User: The target is a response regulator receiver protein from Desulfonatronovibrionaceae: MTRDTFMHILMAGTKGDNKFWKAMGLLEELSAKRIAVTDKESLFQALSTIPGPVMVLVLSSCLSEKLTKEEILRIREDYEAEIIVAGKFSTWRDELSARTAGIACYILLPDEAPVLAEQTRHLLNTCRRRLDNQPGRLRGNNRTGRNVPFAS

The starting design is a 71-residue minibinder: SAALIAALRAEVARLEALLGRPVSEQTRRNINEAYRPFEAFGLKGRDLYNAMRRAIHELVRQDKEARRRQQ

Structure prediction before any mutation:
């Protein structure tokens, strides 16, 4: 029997980023709880206080530019979140920097909005398959010692 | 790969047609400068094409702006 785990999509973008927030509407049909935050402080508050797993972070490119490579790496490793950066493309060097910090993909909005929804669904499904294939966290628990979806 | 580079050159040519002129020599160098680190990072196939497509659009936009400032 597959474990009934609530999956979260954390949507992090600046206020007034209308193209980003319009694109977030495309995620409404996904079977995951959606949480919206609008700045760096509330992003980290949500990461530290959300009950249950945070499996996918959709991060606006504007807010991504305010995070250090070290902060992006900690989101990935401490919270085991897969990160999609989506929005207006600032520079190719910014994309490269985000990729070296370990984001799962970079999505140009609005041109690539369908890719955002497909990639979010893919990452959620991948996470569910890992959970289904690792009963009781035996394999996942040994990697980092942190299992936010299963350790709380 | 040769097919990937041909596709990227075709995208530049498409943008040059919309622009109505070739991009500057500096812009061509900047596109090559973006290609090397993405390839060295290990992007391949579709992922490398998409990253380079974004870079090309950025750099062509900068070429357009630089020309306007010279007017």
């Amino acid at each position: 029997m597959t474990r009934d785990t609530f999956m979260h999509i954390l949507m992090a973008g600046t206020k007034g980023d209308n193209k980003f927030w319009k694109a977030m509407g495309l995620l409404e049909e996904l079977s995951a709880k959606r949480i919206a935050v609008t700045d760096k402080e509330s992003l980290f508050q949500a990461l530290s206080t959300i009950p249950g797993p945070v499996m996918v972070l959709v991060l606006s490119s504007c807010l991504s530019e305010k995070l250090t490579k070290e902060e992006i790496l900690r989101i990935r490793e401490d919270y085991e979140a897969e990160i999609i950066v989506a929005g207006k493309f600032s520079t190719w060097r910014d994309e490269l920097s985000a990729r070296t910090a370990g984001i799962a993909c970079y999505i140009l909005l609005p041109d690539e909005a369908p890719v955002l929804a497909e990639q979010t669904r893919h990452l959620l499904n991948t996470c569910r398959r890992r959970l289904d294939n690792q009963p009781g966290r035996l394999r996942g628990n040994n990697r980092t010692g942190r299992n936010v979806p299963f350790a709380s | 790969s040769a097919a990937l580079i041909a596709a990227l050159r075709a995208e530049v040519a498409r943008l040059e047609a919309l622009l109505g002129r070739p991009v500057s020599e500096q812009t061509r160098r900047n596109i090559n400068e973006a290609y090397r680190p993405f390839e060295a990072f290990g992007l391949k196939g579709r992922d490398l094409y998409n990253a380079m497509r974004r870079a090309i659009h950025e750099l062509v936009r900068q070429d357009k702006e630089a020309r306007r400032r010279q007017q």

Where do they meet?

Advisor: The binder's second and third helices face a target helix bearing Trp92, Arg93, Glu95, Leu96, Arg99 and Thr100. The site extends to Tyr106 and Leu108 on a strand, and Thr91 and Glu112 in loops. Throughout, residues numbered above 71 are the target's, and the rest are the binder's. Every structure and binding verdict here comes from computation, not measurement.

User: Could P37E with N50R boost affinity? Pro37 in helix 2 rests on Trp92 and Leu96, while Asn50 in helix 3 has no regular partner.

Advisor: Yes, predicted binding rises, and this mutant becomes the running best. Glu37 keeps both contacts and Arg50 finds no lasting partner, but Glu33 now reaches Trp92 and Phe41 reaches Leu96. Removing proline may let the helix settle closer, though neither mutation is tested alone.

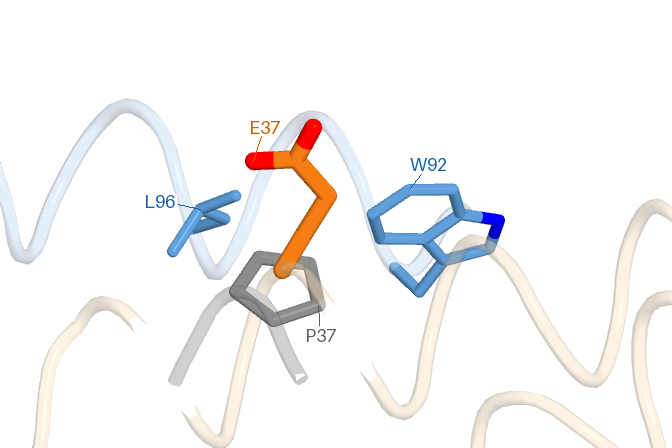
P37E beside target Trp92 and Leu96, with the old side chain gray, the new one orange and target residues blue. Throughout, dashed lines are the polar contacts of just the one model drawn; the description keeps to bonds found in a majority of the models.

User: What do E33D, F38L, L43R and L59V together do to binding? Glu33, Phe38 and Leu59 all touch Trp92. Glu33 also pairs with Arg93, Phe38 meets Glu95 and Leu96, and loop residue Leu43 grazes Arg99.

Advisor: They greatly weaken predicted binding, and no reliable complex emerges. Shrinking three side chains around Trp92 may undo its packing, and Arg43 could repel Arg99, but these effects cannot be separated.

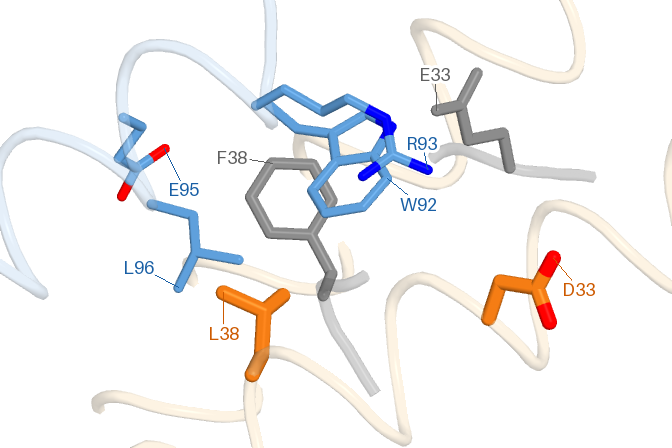
F38L and E33D with target Trp92, Arg93, Glu95 and Leu96.

User: What happens with F38K alone, replacing the helix 2 ring that lies against Trp92, Glu95 and Leu96?

Advisor: Binding is expected to deteriorate sharply. The binder cannot be placed with confidence, probably because a flexible, charged lysine is a poor substitute for a broad nonpolar ring between tryptophan and leucine.

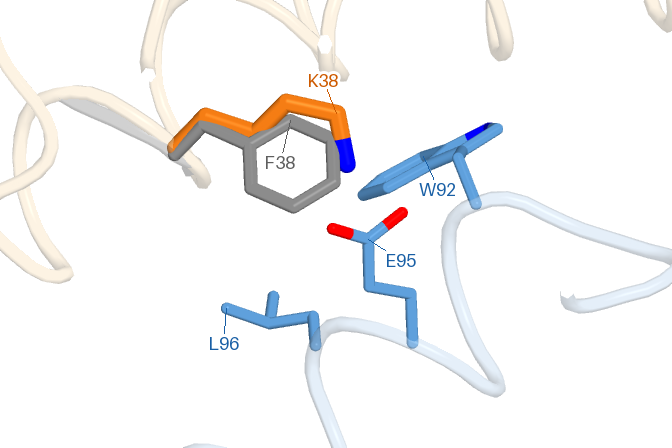
F38K laid onto the earlier pose, with target Trp92, Glu95 and Leu96.

User: Is the E33Q, R50Q mutant tighter or looser than the running best? Glu33 touches Trp92 and forms a salt bridge with Arg93; Arg50 has no consistent contact.

Advisor: Neither; predicted affinity is similar, so the running best stands. Gln33 stays on Trp92 without the salt bridge, and Gln50 brushes Glu112. New charge pairs, Glu37 with Arg93 and Arg54 with Glu112, may compensate.

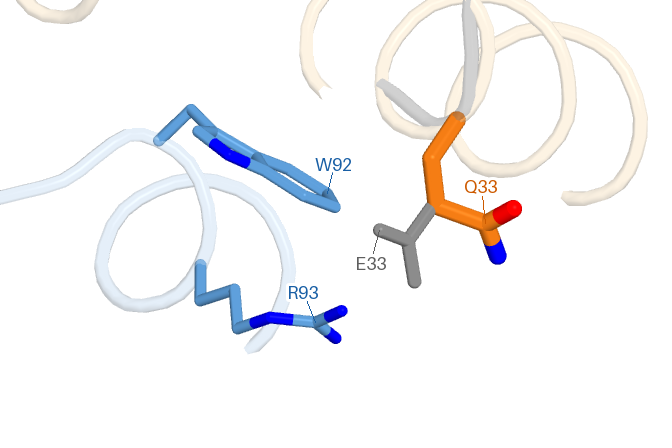
E33Q near target Trp92 and Arg93, with the old binder laid onto the new pose.

User: Do A51N and R54Y in helix 3 make the binder stick better? Ala51 just reaches Glu95, while Arg54 forms a salt bridge with it, close to the positive Arg99.

Advisor: No, computed binding is far worse, with no convincing bound arrangement. Tyrosine cannot balance Glu95's charge, and asparagine may crowd the same spot; either could contribute.

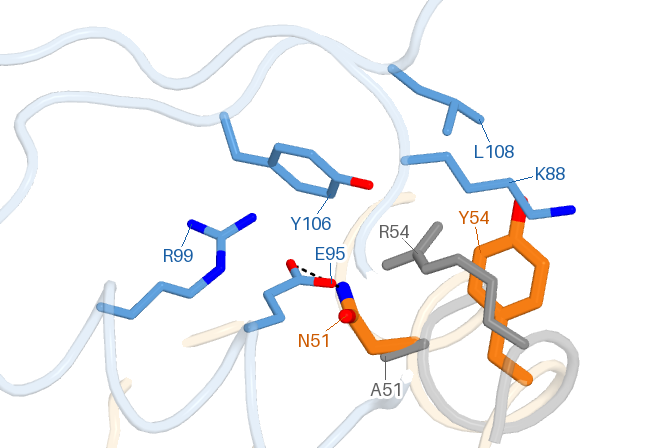
R54Y and A51N among target Lys88, Glu95, Arg99, Tyr106 and Leu108.

User: What verdict would you give E33Q with A34Y? Glu33 and Ala34 both lean on Trp92 from helix 2, and Glu33 pairs with Arg93.

Advisor: Unfavourable; predicted binding drops steeply, leaving the binder's position uncertain. Since an earlier mutant tolerates E33Q, suspicion falls on tyrosine, which may be too large for the space beside Trp92.

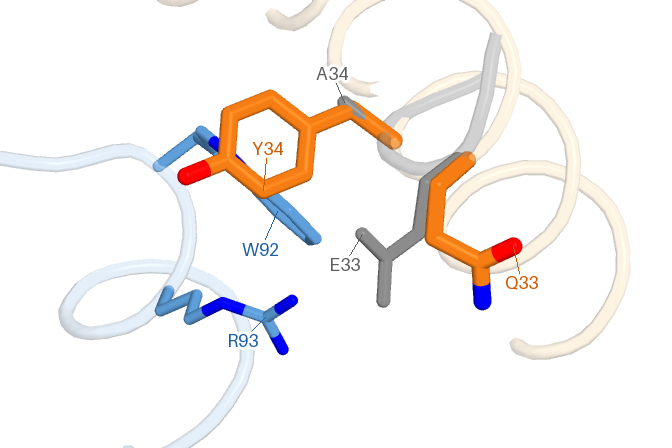
A34Y and E33Q overlaid on the earlier pose, with target Trp92 and Arg93.

User: Could A34F with E58N raise affinity? Ala34 meets Trp92, while Glu58 in helix 3 lies against Thr91 and hydrogen-bonds to Trp92's backbone.

Advisor: No, a large loss is predicted, without a dependable structure. Phenylalanine may crowd Trp92, and the shorter asparagine may miss the backbone, but the pair does not reveal which matters more.

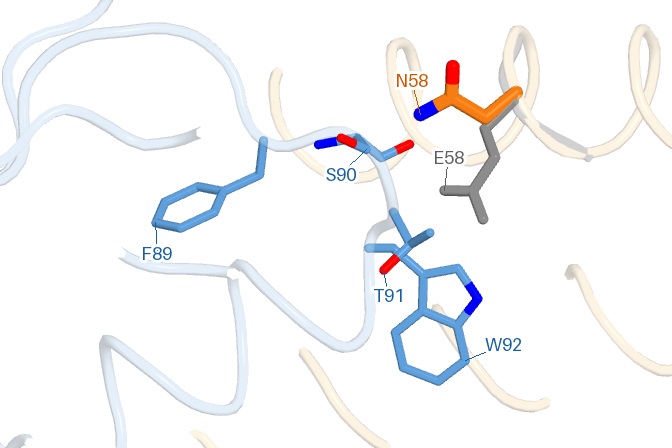
E58N overlaid on the earlier pose, with target Phe89, Ser90, Thr91 and Trp92.

User: What does R29M do to binding? Arg29, in helix 2, makes no sustained contact with the target.

Advisor: Nothing notable; modelled binding holds steady, and the mutation is not kept. Met29 is equally unengaged, which probably explains the indifference. Elsewhere, Arg54 pairs with Glu112 and Glu37 leaves Leu96.

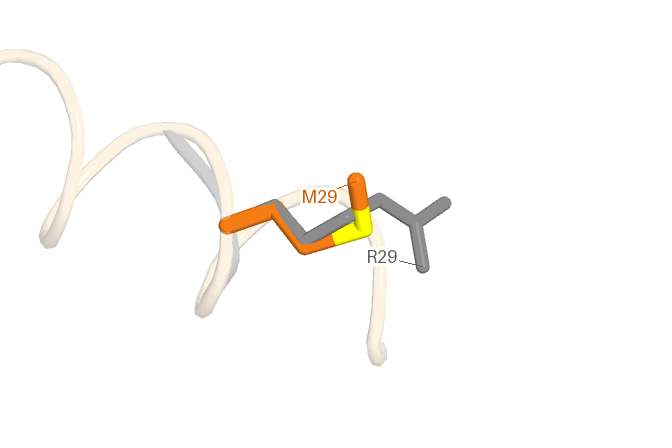
R29M, with the old binder laid onto the new pose and no target residue near enough to draw.

User: What happens when the binder carries E58D, shortening the side chain that meets Thr91 and Trp92's backbone?

Advisor: Binding is predicted to deteriorate. Asp58 only skims Lys88, Ser90, Thr91 and Trp92, and the backbone hydrogen bond disappears. The charge is unchanged, so glutamate's extra methylene appears to supply necessary reach.

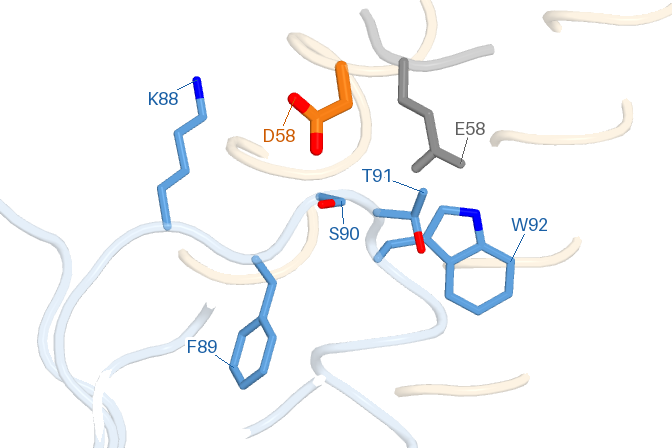
E58D beside target Lys88, Phe89, Ser90, Thr91 and Trp92.

User: Is the A34L, F38N mutant tighter or looser? Both original residues touch Trp92, and Phe38 also covers Glu95 and Leu96.

Advisor: Much looser, by prediction. The binder sits differently, with neither new residue holding a contact. Added bulk at 34 and a small polar group at 38 plausibly spoil the fit around Trp92.

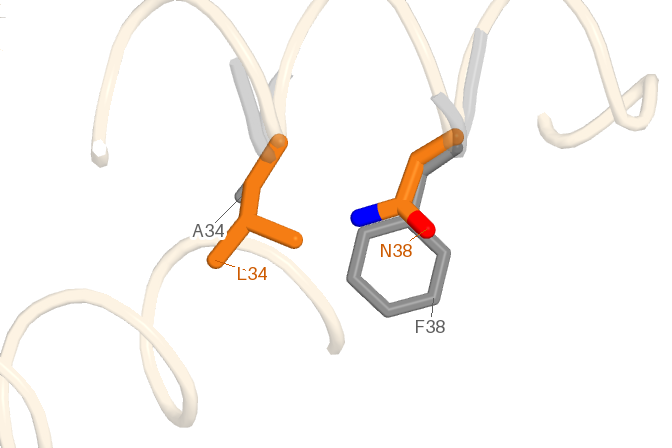
F38N and A34L, with the old binder laid onto the new pose and no target residue close enough to show.

User: Does A34P, changing only that alanine against Trp92, make the binder stick better?

Advisor: No, predicted binding stays roughly where it is, so Ala34 remains. Pro34 still touches Trp92, suggesting that a compact residue fits here, even one that usually strains helices. Arg46 gains a salt bridge to Glu118 and Arg54 one to Glu112, while Phe41 loses Thr100 and Leu59 loses Trp92.

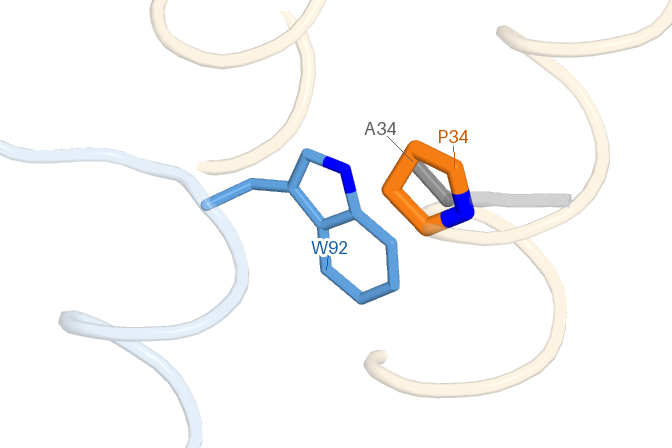
A34P against target Trp92, with the old binder laid onto the new pose.

User: What is your verdict on F41H? Phe41, in helix 2, lies across Leu96, Arg99 and Thr100.

Advisor: Favourable; computed binding goes up, and His41 joins the running best. It touches the same residues, so the contacts alone do not explain the gain. A smaller, more polar ring may better suit a patch that includes arginine and threonine.

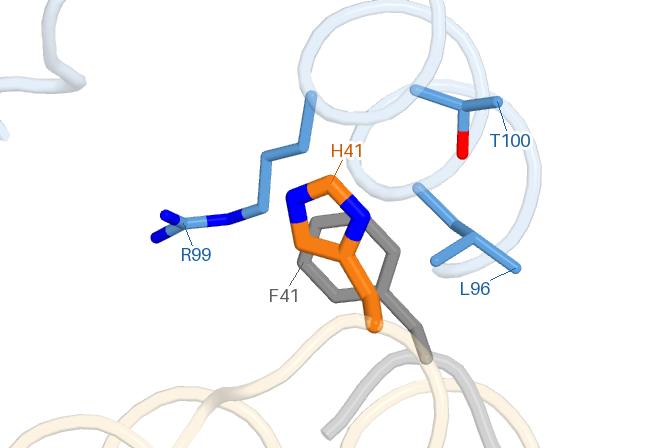
F41H with target Leu96, Arg99 and Thr100.

User: Could E33Q with K44V boost binding? Glu33 still touches Trp92 and pairs with Arg93, whereas loop residue Lys44 has no stable target contact.

Advisor: No, the pair is expected to reduce binding. Gln33 only grazes Trp92 and Arg93, and Val44 stays unengaged. Glu37 picks up Arg93, and Arg54 takes over a Glu112 salt bridge that Arg50 makes in the running best. Given E33Q's earlier tolerance, the loop change or the new background may matter; the cause is unresolved.

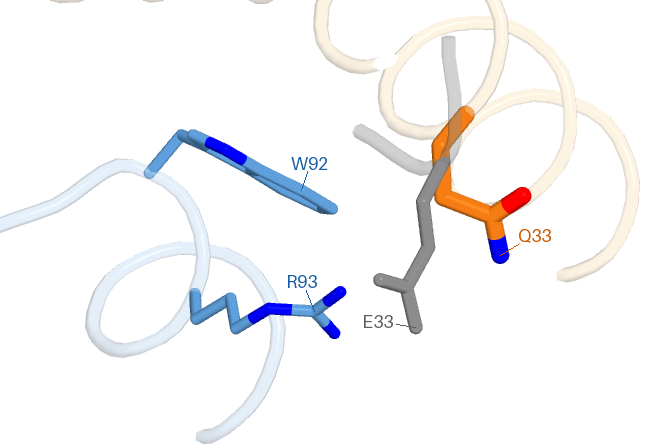
E33Q beside target Trp92 and Arg93.

User: What do H41Y and E58T do to binding? His41 contacts Leu96, Arg99 and Thr100, and Glu58 holds Thr91 and Trp92's backbone.

Advisor: They weaken it in the prediction. Tyr41 keeps those neighbours and adds a hydrogen bond to Arg99's backbone, but Thr58 merely brushes Phe89, Ser90 and Thr91. Glu37 also leaves Leu96, and Leu43 leaves Arg99. The lost bond at 58 echoes E58D, although tyrosine may share the blame.

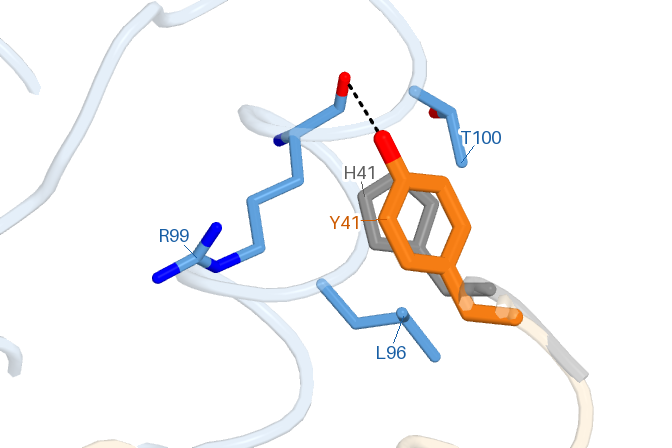
H41Y with target Leu96, Arg99 and Thr100.

User: What happens with E33W, A34F, A55L and L59W? The original residues all touch Trp92, from helices 2 and 3, and Glu33 also pairs with Arg93.

Advisor: Modelled binding deteriorates severely, with no trustworthy placement. Enlarging all four probably fills the space that Trp92 needs, outweighing any benefit of extra hydrophobic surface.

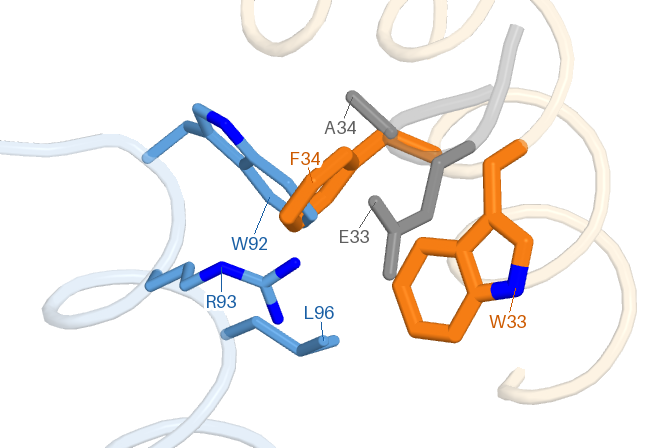
E33W and A34F laid onto the earlier pose, with target Trp92, Arg93 and Leu96.

User: Is a mutant with L18E, E33Q, E37Y and R46G tighter or looser? Glu33 meets Trp92 and Arg93, and Glu37 meets Trp92 and Leu96. Leu18 in helix 1 and Arg46 in helix 3 lack regular target partners.

Advisor: Tighter, as computed, and all four enter the running best. Gln33 touches Trp92 and hydrogen-bonds to Arg93, Tyr37 lies on Trp92 and Leu96, and Glu18 and Gly46 remain unengaged. Asp47 gains a salt bridge to Arg99, while Arg50 trades its Glu112 salt bridge for packing against Glu112 and Val115. An aromatic ring at 37 may cover the nonpolar patch better than glutamate, but no single mutation can take the credit.

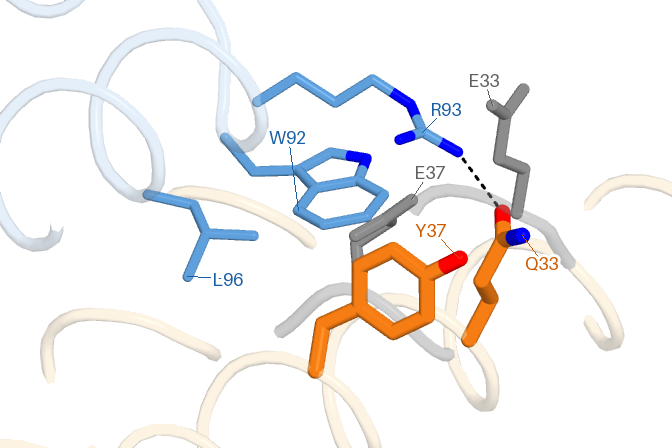
E37Y and E33Q with target Trp92, Arg93 and Leu96.

User: How would you judge A34E with F38A? Ala34 sits against Trp92, and Phe38 against Trp92, Glu95 and Leu96.

Advisor: Unfavourable; predicted binding falls a long way, and the complex is poorly defined. The pair likely pushes a charge into a tight nonpolar space while leaving a cavity in place of the ring.

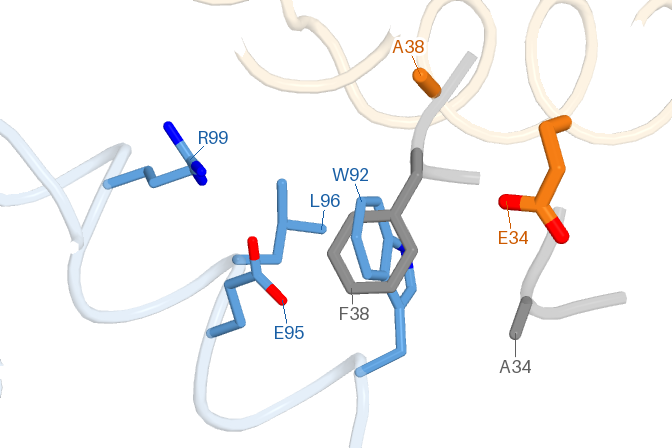
F38A and A34E with target Trp92, Glu95, Leu96 and Arg99.

User: Could L59M boost affinity? Leu59 touches Trp92 from helix 3.

Advisor: No, binding is expected to stay level, so Leu59 is retained. Met59 keeps the Trp92 contact, presumably because it is similarly sized and nonpolar. Arg54 adds packing against Glu112, while Gln33 slips off Trp92.

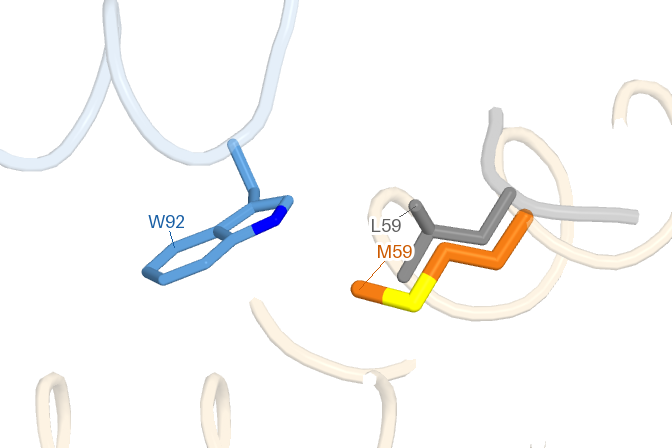
L59M beside target Trp92.

User: What does A55V do to binding? Ala55, one turn earlier in helix 3, also meets Trp92.

Advisor: It weakens predicted binding drastically, and no credible complex forms. Just two added methyl groups are responsible, suggesting that there is no room for a branched side chain beside Trp92. Valine's lower preference for helices may add to the cost.

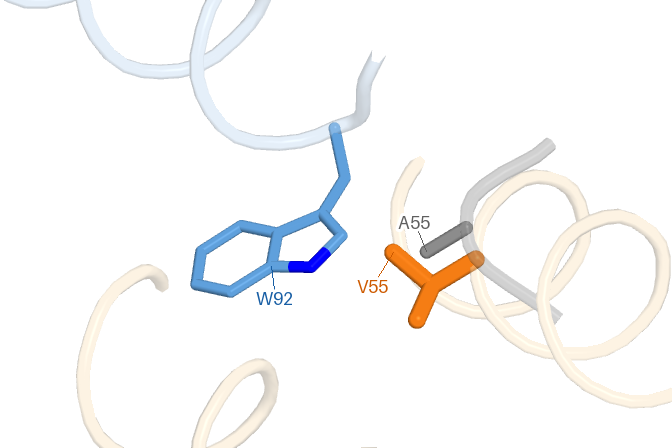
A55V beside target Trp92.

User: Which design comes out best overall?

Advisor: The one carrying L18E, E33Q, P37Y, F41H, R46G and N50R relative to the start. Its interface is confidently modelled, and it is predicted to bind far better than the starting design: SAALIAALRAEVARLEAELGRPVSEQTRRNINQAYRYFEAHGLKGGDLYRAMRRAIHELVRQDKEARRRQQ

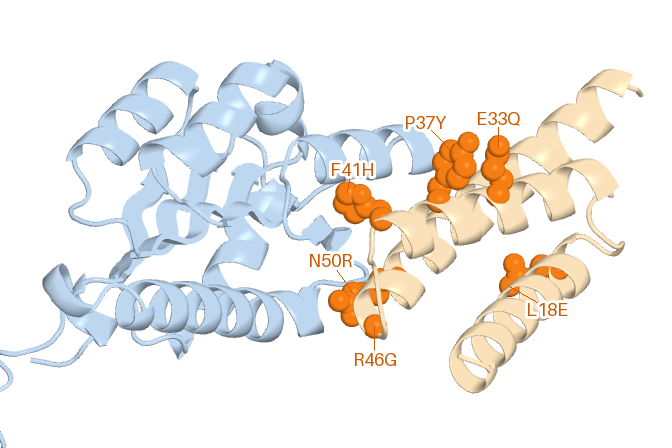
The whole final complex, with the target pale blue, the binder pale orange and side chains that differ from the start as orange spheres.

User: What does this target want from a binder?

Advisor: The predictions favour a close-fitting pocket for target Trp92: a compact residue at binder position 34, alanine at 55, phenylalanine at 38, and leucine or methionine at 59. Tyr37 and Gln33 line its rim in the best design, though their benefit appears only in combination with other mutations.

Around that pocket, they favour histidine at 41 against target Leu96, Arg99 and Thr100, and glutamate at 58, long enough to reach Trp92's backbone. Complementary charges complete the modelled interface, with binder Arg54 facing Glu95 and Glu112 and binder Asp47 facing Arg99, although neither is tested alone.

They argue against bulk at 55 and probably at 34, against trading Phe38 for a charged or, less certainly, a smaller residue, and against shortening Glu58.